Target, a carrier domain-containing protein from Agrobacterium vitis: MTMCDEQAQAQAQAQAQAQALVRHLIAESTEGRVDGATIEDAQGLHEFGIDSLATVSLLVSLAEKTHVDLEDFLDDLETPRSVGELVSLAKTFMLSKPIDA

Starting binder, a nanobody numbered sequentially along its chain: EVQLVESGGGLVQPGGSLRLSCAASGYTSSIAAYGWYRQAPGKGREFVAAILYSRYTDYADSVKGRFTISRDNSKNTVYLQMNSLRAEDTAVYYCAALSRGSGLKLYWGQGTQVTVSS

In silico complex, binder last:
Amino acid sequence: MTMCDEQAQAQAQAQAQAQALVRHLIAESTEGRVDGATIEDAQGLHEFGIDSLATVSLLVSLAEKTHVDLEDFLDDLETPRSVGELVSLAKTFMLSKPIDA
Amino acid sequence: EVQLVESGGGLVQPGGSLRLSCAASGYTSSIAAYGWYRQAPGKGREFVAAILYSRYTDYADSVKGRFTISRDNSKNTVYLQMNSLRAEDTAVYYCAALSRGSGLKLYWGQGTQVTVSS
């Protein structure tokens, strides 16, 4: 068991958790009209009726669910336009939290 | 509860400018983001601009470079500076606020009319 193996496992767990959380939040935003299991990373957020303020709502929800202070990320934040971009941001939040608590 | 009151609408010639204001009251400390939407007669409500806290901003493609959203936290007010106005910008403009209260809630103002006409 090496440090590289532990980091790879943490990355894979964060990726899986980020995907699950993002899909859940998108499905909630459609009030269940879309099954979260059918959501693909390549899909644009606009495909679910998610405009820019709704994207901000998802970001706020994401930060709350991951216990991240969203203000720490605002300087470099670009609006995610796709599911995959939102997943990447969620993963970043999940990996950034444990040390600065 | 959050209440929003828009002002600053009016009649302006093409190419002109207007500055809209939206004053927030109530539990304003719970507001994470503001947005502006607009609705032309016979059309659905269309996103215009958003600001998250005081710095992160985004715009509809149709208004980029012409409109600027900004926020004054000391006055609990959000602004929309609209430059190079076109006839297509004619609409009722609505302020929206995303509140984190007992769950994420979206609050709306009652709207202010912007008319761009010769």
């Amino acid at each position: 068991m090496t440090m590289c193996d532990e980091q790879a496992q943490a990355q894979a767990q964060a990726q899986a958790q980020a995907q699950a959380l993002v899909r859940h939040l998108i499905a909630e935003s459609t009030e269940g009209r879309v099954d979260g299991a059918t959501i693909e990373d390549a899909q644009g957020l606009h495909e679910f009726g998610i405009d820019s303020l709704a994207t901000v709502s998802l970001l706020v929800s994401l930060a709350e669910k991951t216990h991240v202070d969203l203000e720490d990320f605002l300087d470099d934040l670009e609006t995610p336009r796709s599911v995959g971009e939102l997943v990447s941001l969620a993963k970043t939040f999940m990996l950034s939290k444990p040390i600065d608590a | 509860e959050v209440q929003l009151v828009e002002s600053g609408g009016g009649l302006v010639q093409p190419g002109g400018s207007l500055r809209l204001s939206c004053a927030a009251s109530g539990y304003t400390s719970s507001i994470a983001a503001y947005g502006w939407y607009r609705q032309a007669p016979g059309k659905g409500r269309e996103f215009v601009a958003a600001i998250l806290y005081s710095r992160y901003t985004d715009y509809a493609d149709s208004v980029k470079g012409r409109f600027t959203i900004s926020r004054d936290n000391s006055k609990n007010t959000v602004y929309l500076q609209m430059n190079s106005l076109r006839a297509e910008d004619t609409a009722v403009y609505y302020c929206a606020a995303l509140s984190r209260g007992s769950g994420l809630k979206l609050y709306w103002g009652q709207g202010t009319q912007v008319t761009v006409s010769s």

The target's site is largely helical, with greasy L53, V56, V60 and L74 among polar D51, S52, S57 and T79. The binder's framework Y37 and F47 meet target D51 and L53, CDR2 reaches from target S52 to L74 and T79, and CDR3 covers target V56 to S61. All structures and binding outcomes here are computed, not measured.

Weaker or stronger: the binder with Y to F at position 53 and R to T at 100? Prediction: stronger, and this becomes the working design. Without its hydroxyl, the ring leaves target E71, keeps L70 and L74, and gains V56 and L59, greasy neighbours that plausibly suit phenylalanine. Binder T100 only grazes target V60, where arginine packed. Neither substitution is tested alone.

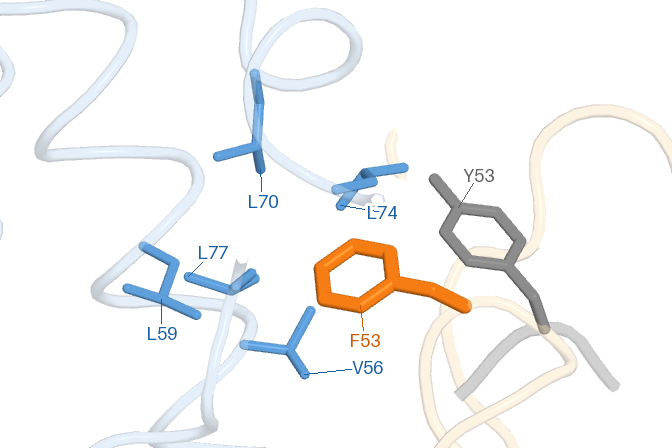
Y to F at 53 near target V56, L59, L70 and L74, with the old side chain gray, the new orange and target residues blue. Each close-up shows one of several predicted models, with close polar atoms joined by dashes; the description keeps to bonds found in a majority of the models.

Do Y to G at position 34, G to Y at 35, L to V at 52 and T to V at 100 leave binding unchanged? Prediction: no, it falls sharply, with no reliable pose. Binder L52 had packed against target S52, V56 and T79. Shortening it may cost contact, while a ring replacing G35 may crowd the fold.

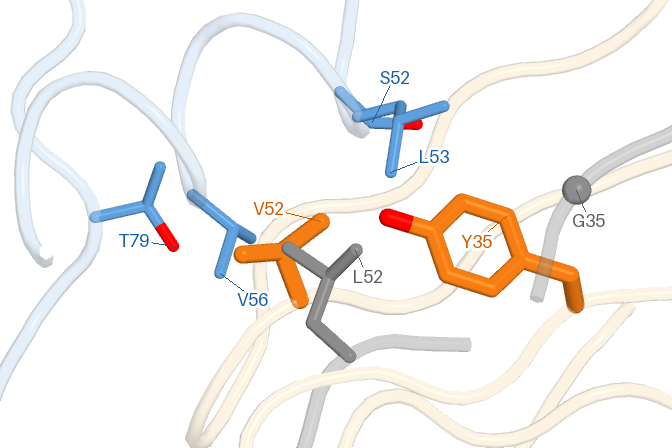
L to V at 52 and G to Y at 35, with target S52, L53, V56 and T79.

Is the mutant with A to V at position 32 and L to V at 98 a stronger binder than the working design? Prediction: yes, stronger, and both carry forward. Binder V98 keeps target V56 and S57 and adds L53, suggesting that a compact branched side chain fits here. Binder V32 brushes target V60 as well as V56.

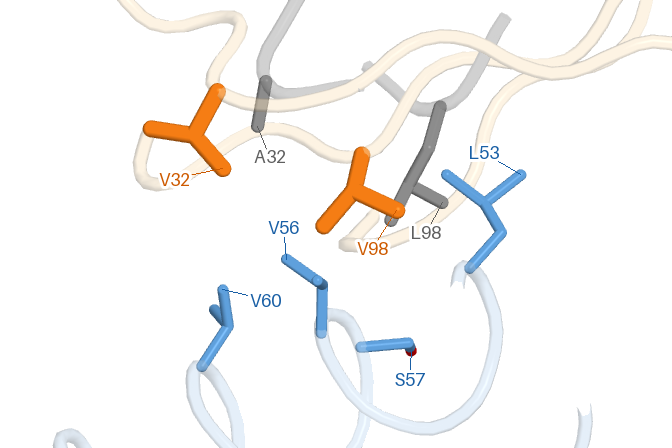
L to V at 98 and A to V at 32, with target L53, V56, S57 and V60.

Would Y to I at position 56, D to L at 58, A to V at 96 and L to W at 106 disrupt binding? Prediction: yes, severely, leaving the pose uncertain. Leucine cannot make binder D58's hydrogen bond to target S52, one possible cause. The other three positions had only glancing contacts.

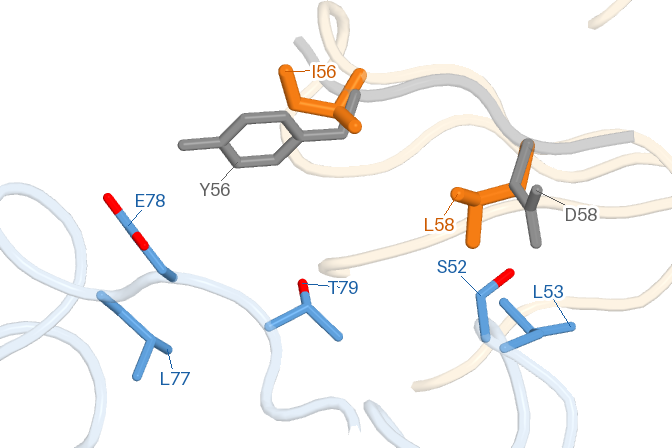
D to L at 58 and Y to I at 56, overlaid on the earlier pose near target S52 and L77 to T79.

Weaker or stronger: Y to H at position 34 with G to Y at 35? Prediction: far weaker, without a dependable pose. Both original residues merely skim target L53, so the trouble may lie within the binder. Tyrosine at 35 accompanies a collapse again, though never alone.

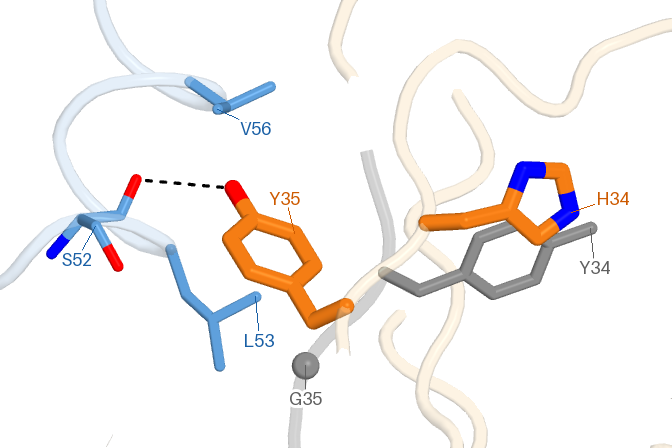
G to Y at 35 and Y to H at 34, with target S52, L53 and V56.

Do L to Q at position 52, F to M at 53, A to I at 96 and G to E at 101 leave binding unchanged? Prediction: no, it plummets and the placement becomes uncertain. Binder L52 and F53 had together covered target L53, V56, L74 and L77. Altering both may undo that hydrophobic packing.

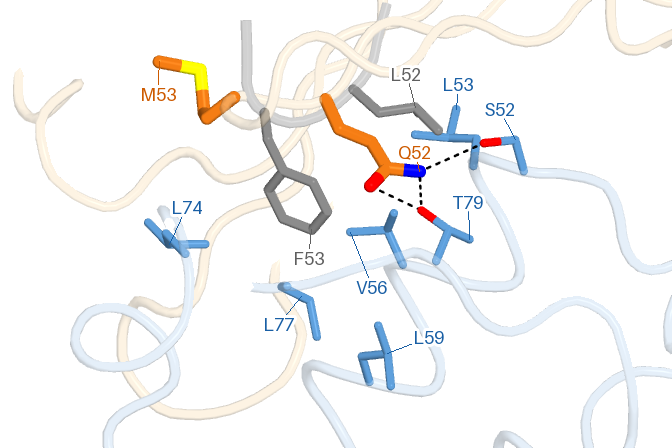
L to Q at 52 and F to M at 53, with target L53, V56, L74 and L77.

Do V to I at position 98, T to R at 100, S to G at 102 and L to T at 106 make a stronger binder? Prediction: no, about equivalent, so the working design stays. Binder I98 keeps valine's partners. Binder R100 gains a salt bridge to target E71 while binder K105 loses one to target E64, perhaps an even trade.

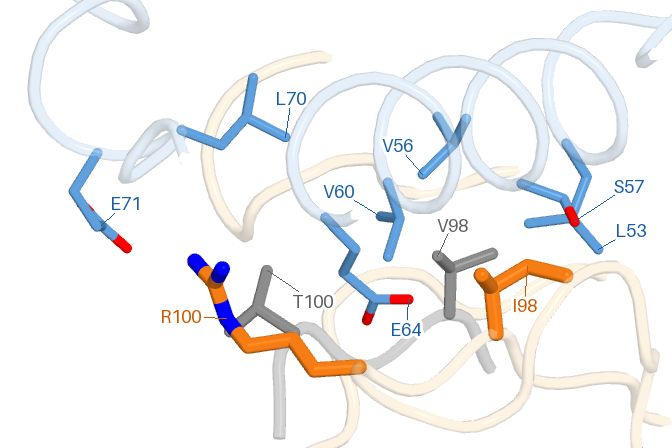
V to I at 98 and T to R at 100, with target L53, V56, S57 and E71.

Would F to S at position 53 and S to I at 99 disrupt binding? Prediction: yes, binding weakens. The ring had packed against target V56, L74 and L77, whereas serine only brushes E71 and L74, and the binder shifts. Binder I99 finds no lasting partner. The missing ring is the likelier cause.

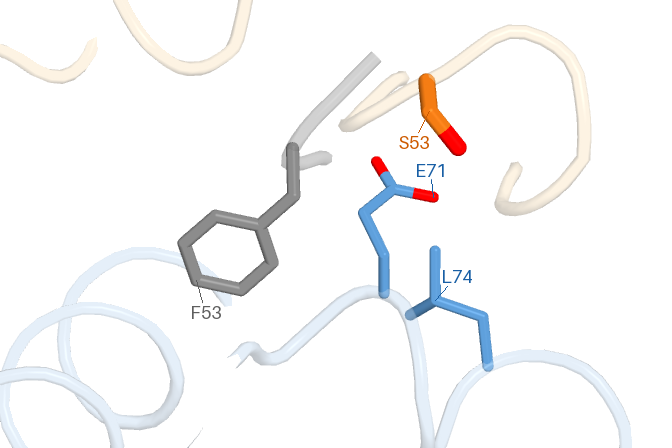
F to S at 53 near target E71 and L74, with the old binder overlaid on the new pose.

Weaker or stronger: Y to E at position 34 with D to H at 58? Prediction: much weaker, with no trustworthy pose. Histidine may not reproduce the aspartate's hydrogen bond to target S52, and a charge replacing the ring at 34 could unsettle the binder's fold.

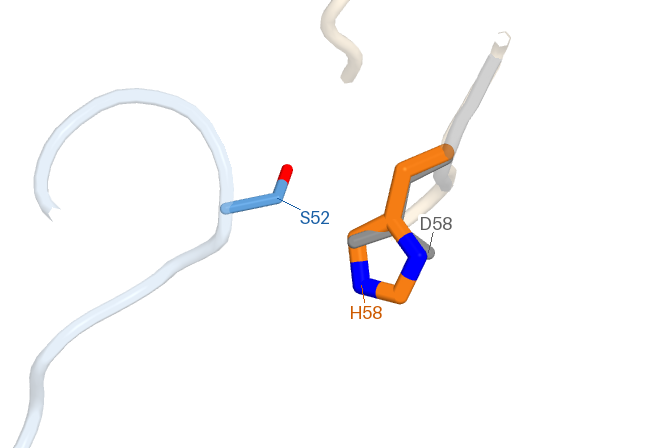
D to H at 58, overlaid on the earlier pose beside target S52.

Do A to I at position 33 and V to N at 98 leave binding unchanged? Prediction: no, it drops steeply. Binder I33 spreads from target V56 onto L53, S57 and V60, while binder N98 trades valine's packing for a hydrogen bond to target S57. The pose shifts and binder F53 loses target V56, so the added bulk may displace useful contacts.

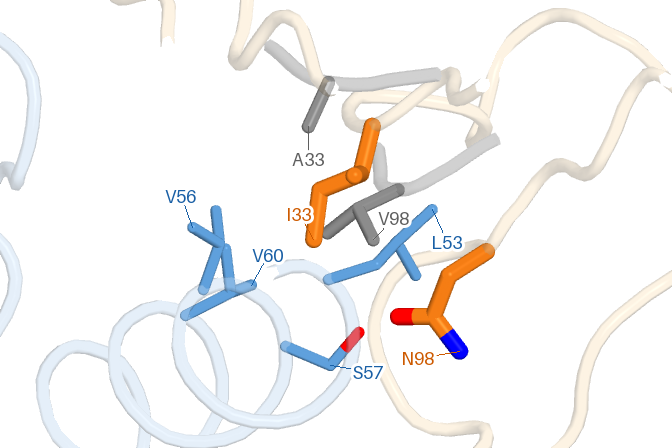
A to I at 33 and V to N at 98, with target L53, V56, S57 and V60.

Is the mutant with Y to F at position 34 and L to R at 52 a stronger binder? Prediction: no, equivalent, and it is not kept. Binder F34 skims target L53 as tyrosine did. Binder R52 retains target V56 and hydrogen-bonds to the target's L77 backbone, possibly offsetting lost packing against S52, L53 and T79.

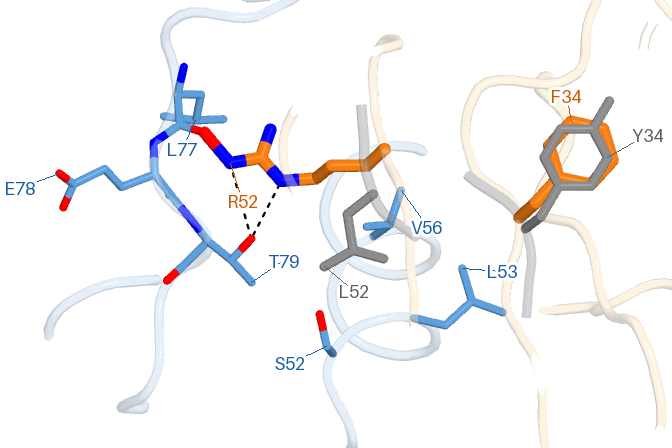
L to R at 52 and Y to F at 34, with target L53, V56 and L77.

Would Y to K at position 56 and V to Y at 98 disrupt binding? Prediction: yes, badly. Binder K56, replacing a loosely touching ring, gains hydrogen bonds to the backbone of target L74, D75 and L77. But binder Y98 swaps target V56 for A54, and may be too large for valine's place.

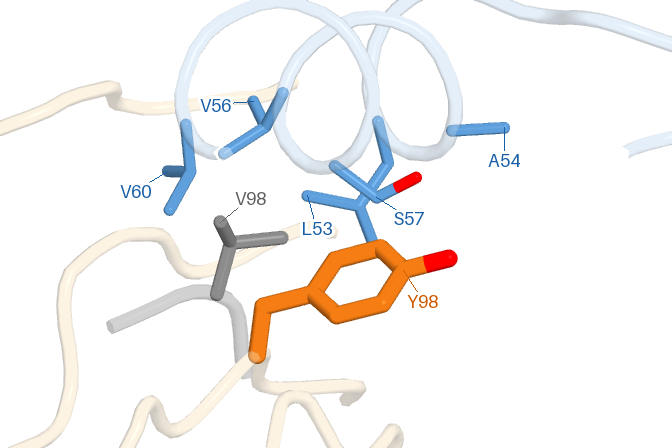
V to Y at 98, with target L53, A54, V56 and S57.

Weaker or stronger: S to W at position 99 with G to K at 101? Prediction: neither, and the working design stands. Despite their size, binder W99 only grazes target V60, and binder K101 target V60 and E64. Binder K105 loses its salt bridge to target E64, again without a net penalty.

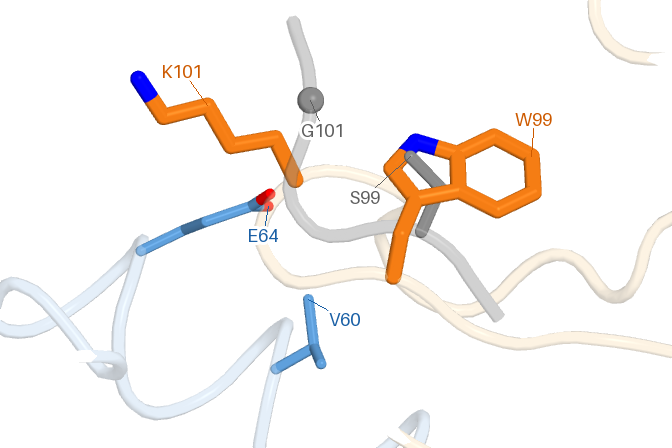
G to K at 101 and S to W at 99, with target V60 and E64.

Do R to L at position 55 and D to T at 58 leave binding unchanged? Prediction: no, it collapses, with no settled pose. Binder R55 had lightly touched target L74 and D75. Every mutant replacing binder D58 has lost its pose, suggesting that its hydrogen bond to target S52 matters, although other substitutions always accompany it.

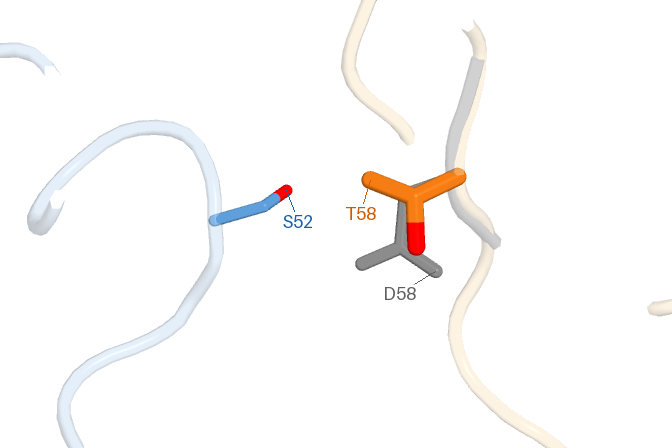
D to T at 58, overlaid on the earlier pose beside target S52.

Do Y to M at position 56, G to R at 101, L to K at 104 and L to T at 106 make a stronger binder? Prediction: yes, stronger, and all four join the working design. Flexible M56 packs against target E78, which tyrosine only brushed. Binder R101 and K104 have no stable partners, and T106 grazes target S57. Their positive charge might suit this acidic target, but the contacts do not settle the credit.

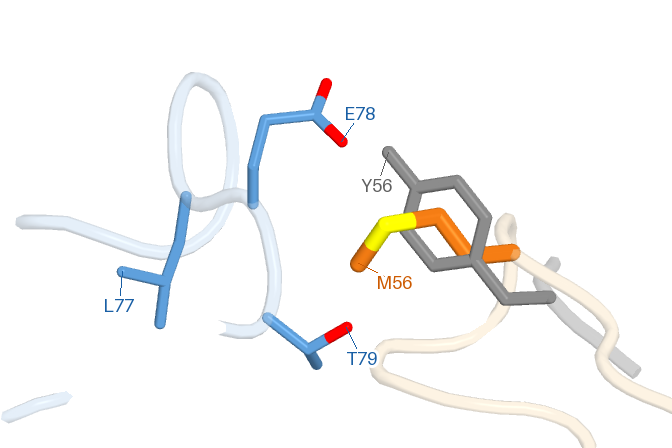
Y to M at 56, with target L77, E78 and T79.

Would Y to S at position 34 and L to Y at 52 disrupt binding? Prediction: yes, greatly. Binder Y52 keeps target V56 but loses S52, L53 and T79, without the backbone bond arginine made. Binder S34 still skims target L53, though losing the ring could weaken the fold.

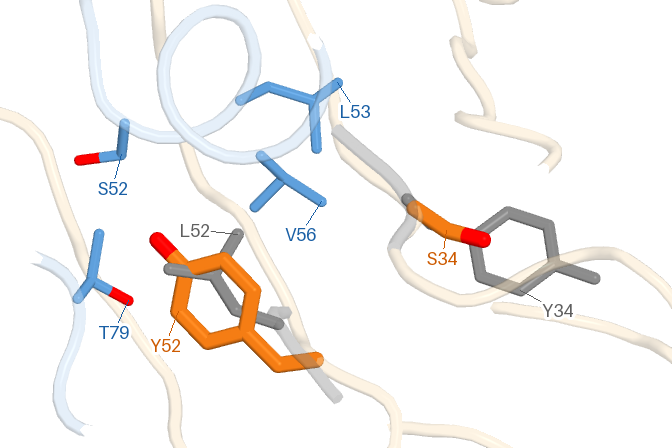
L to Y at 52 and Y to S at 34, with target S52, L53, V56 and T79.

Weaker or stronger: V to I at both positions 32 and 98? Prediction: neither, so both valines stay. Binder I32 packs against target V56 and L74, where valine made only light contacts, and binder I98 keeps the same partners. The extra carbons seem to fit without helping.

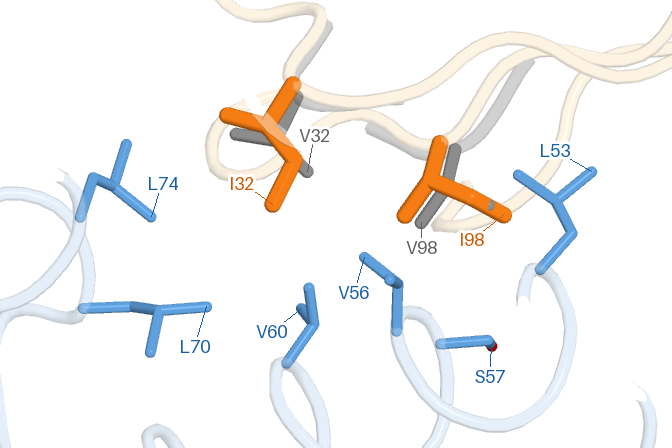
V to I at 32 and 98, with target L53, V56, S57 and L74.

Do F to M at position 53 and R to Y at 55 leave binding unchanged? Prediction: no, it goes down. Methionine keeps target L74 but loses V56 and L77. In the working design, binder R55 hydrogen-bonds to the backbone of target L74 and L77, and tyrosine makes no lasting contact. Either loss could be responsible.

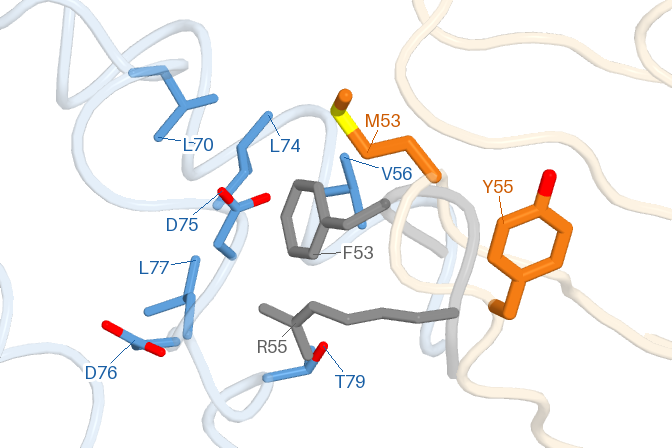
F to M at 53 and R to Y at 55, with target V56, L74 and L77.

Do A to N at position 33, V to I at 98, S to P at 99 and T to G at 106 make a stronger binder? Prediction: no, far weaker. Binder N33 still meets target V56, but I98 and G106 lose target S57, and K105 loses target V60 and E64. Isoleucine was tolerated before, so suspicion falls on polar N33 or on proline and glycine reshaping CDR3.

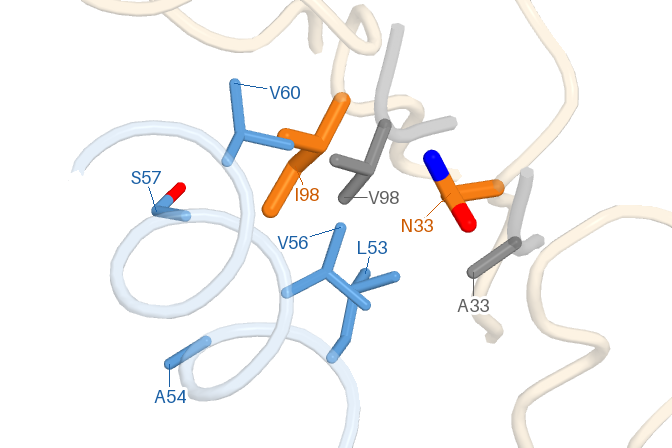
V to I at 98 and A to N at 33, with target L53, V56 and S57.

The best design comes from the fifteenth mutant, with a confidently modelled interface and predicted binding far above the start: EVQLVESGGGLVQPGGSLRLSCAASGYTSSIVAYGWYRQAPGKGREFVAAILFSRMTDYADSVKGRFTISRDNSKNTVYLQMNSLRAEDTAVYYCAAVSTRSGKKTYWGQGTQVTVSS

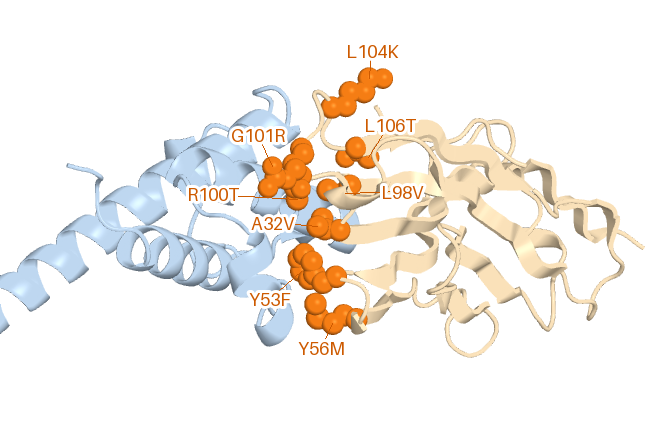
The final complex, target pale blue and binder pale orange, with side chains changed from the start as orange spheres.

The predictions favor hydrophobic cover for target L53, V56, L74 and L77: small A33, leucine at 52 (or arginine), phenylalanine at 53, and valine or isoleucine at 98. Around that core they favor binder Y37 and D58 hydrogen-bonding to target D51 and S52, R55 bonding to the target backbone, and M56 against target E78. Binder K105 pairs with target E64 but appears dispensable, and positions 99 to 101 accept some variety.

With the caution that substitutions always come in groups, the predictions argue against enlarging A33 or G35, losing the phenyl ring at 34 or 53, replacing D58, or placing a polar or aromatic side chain at 98.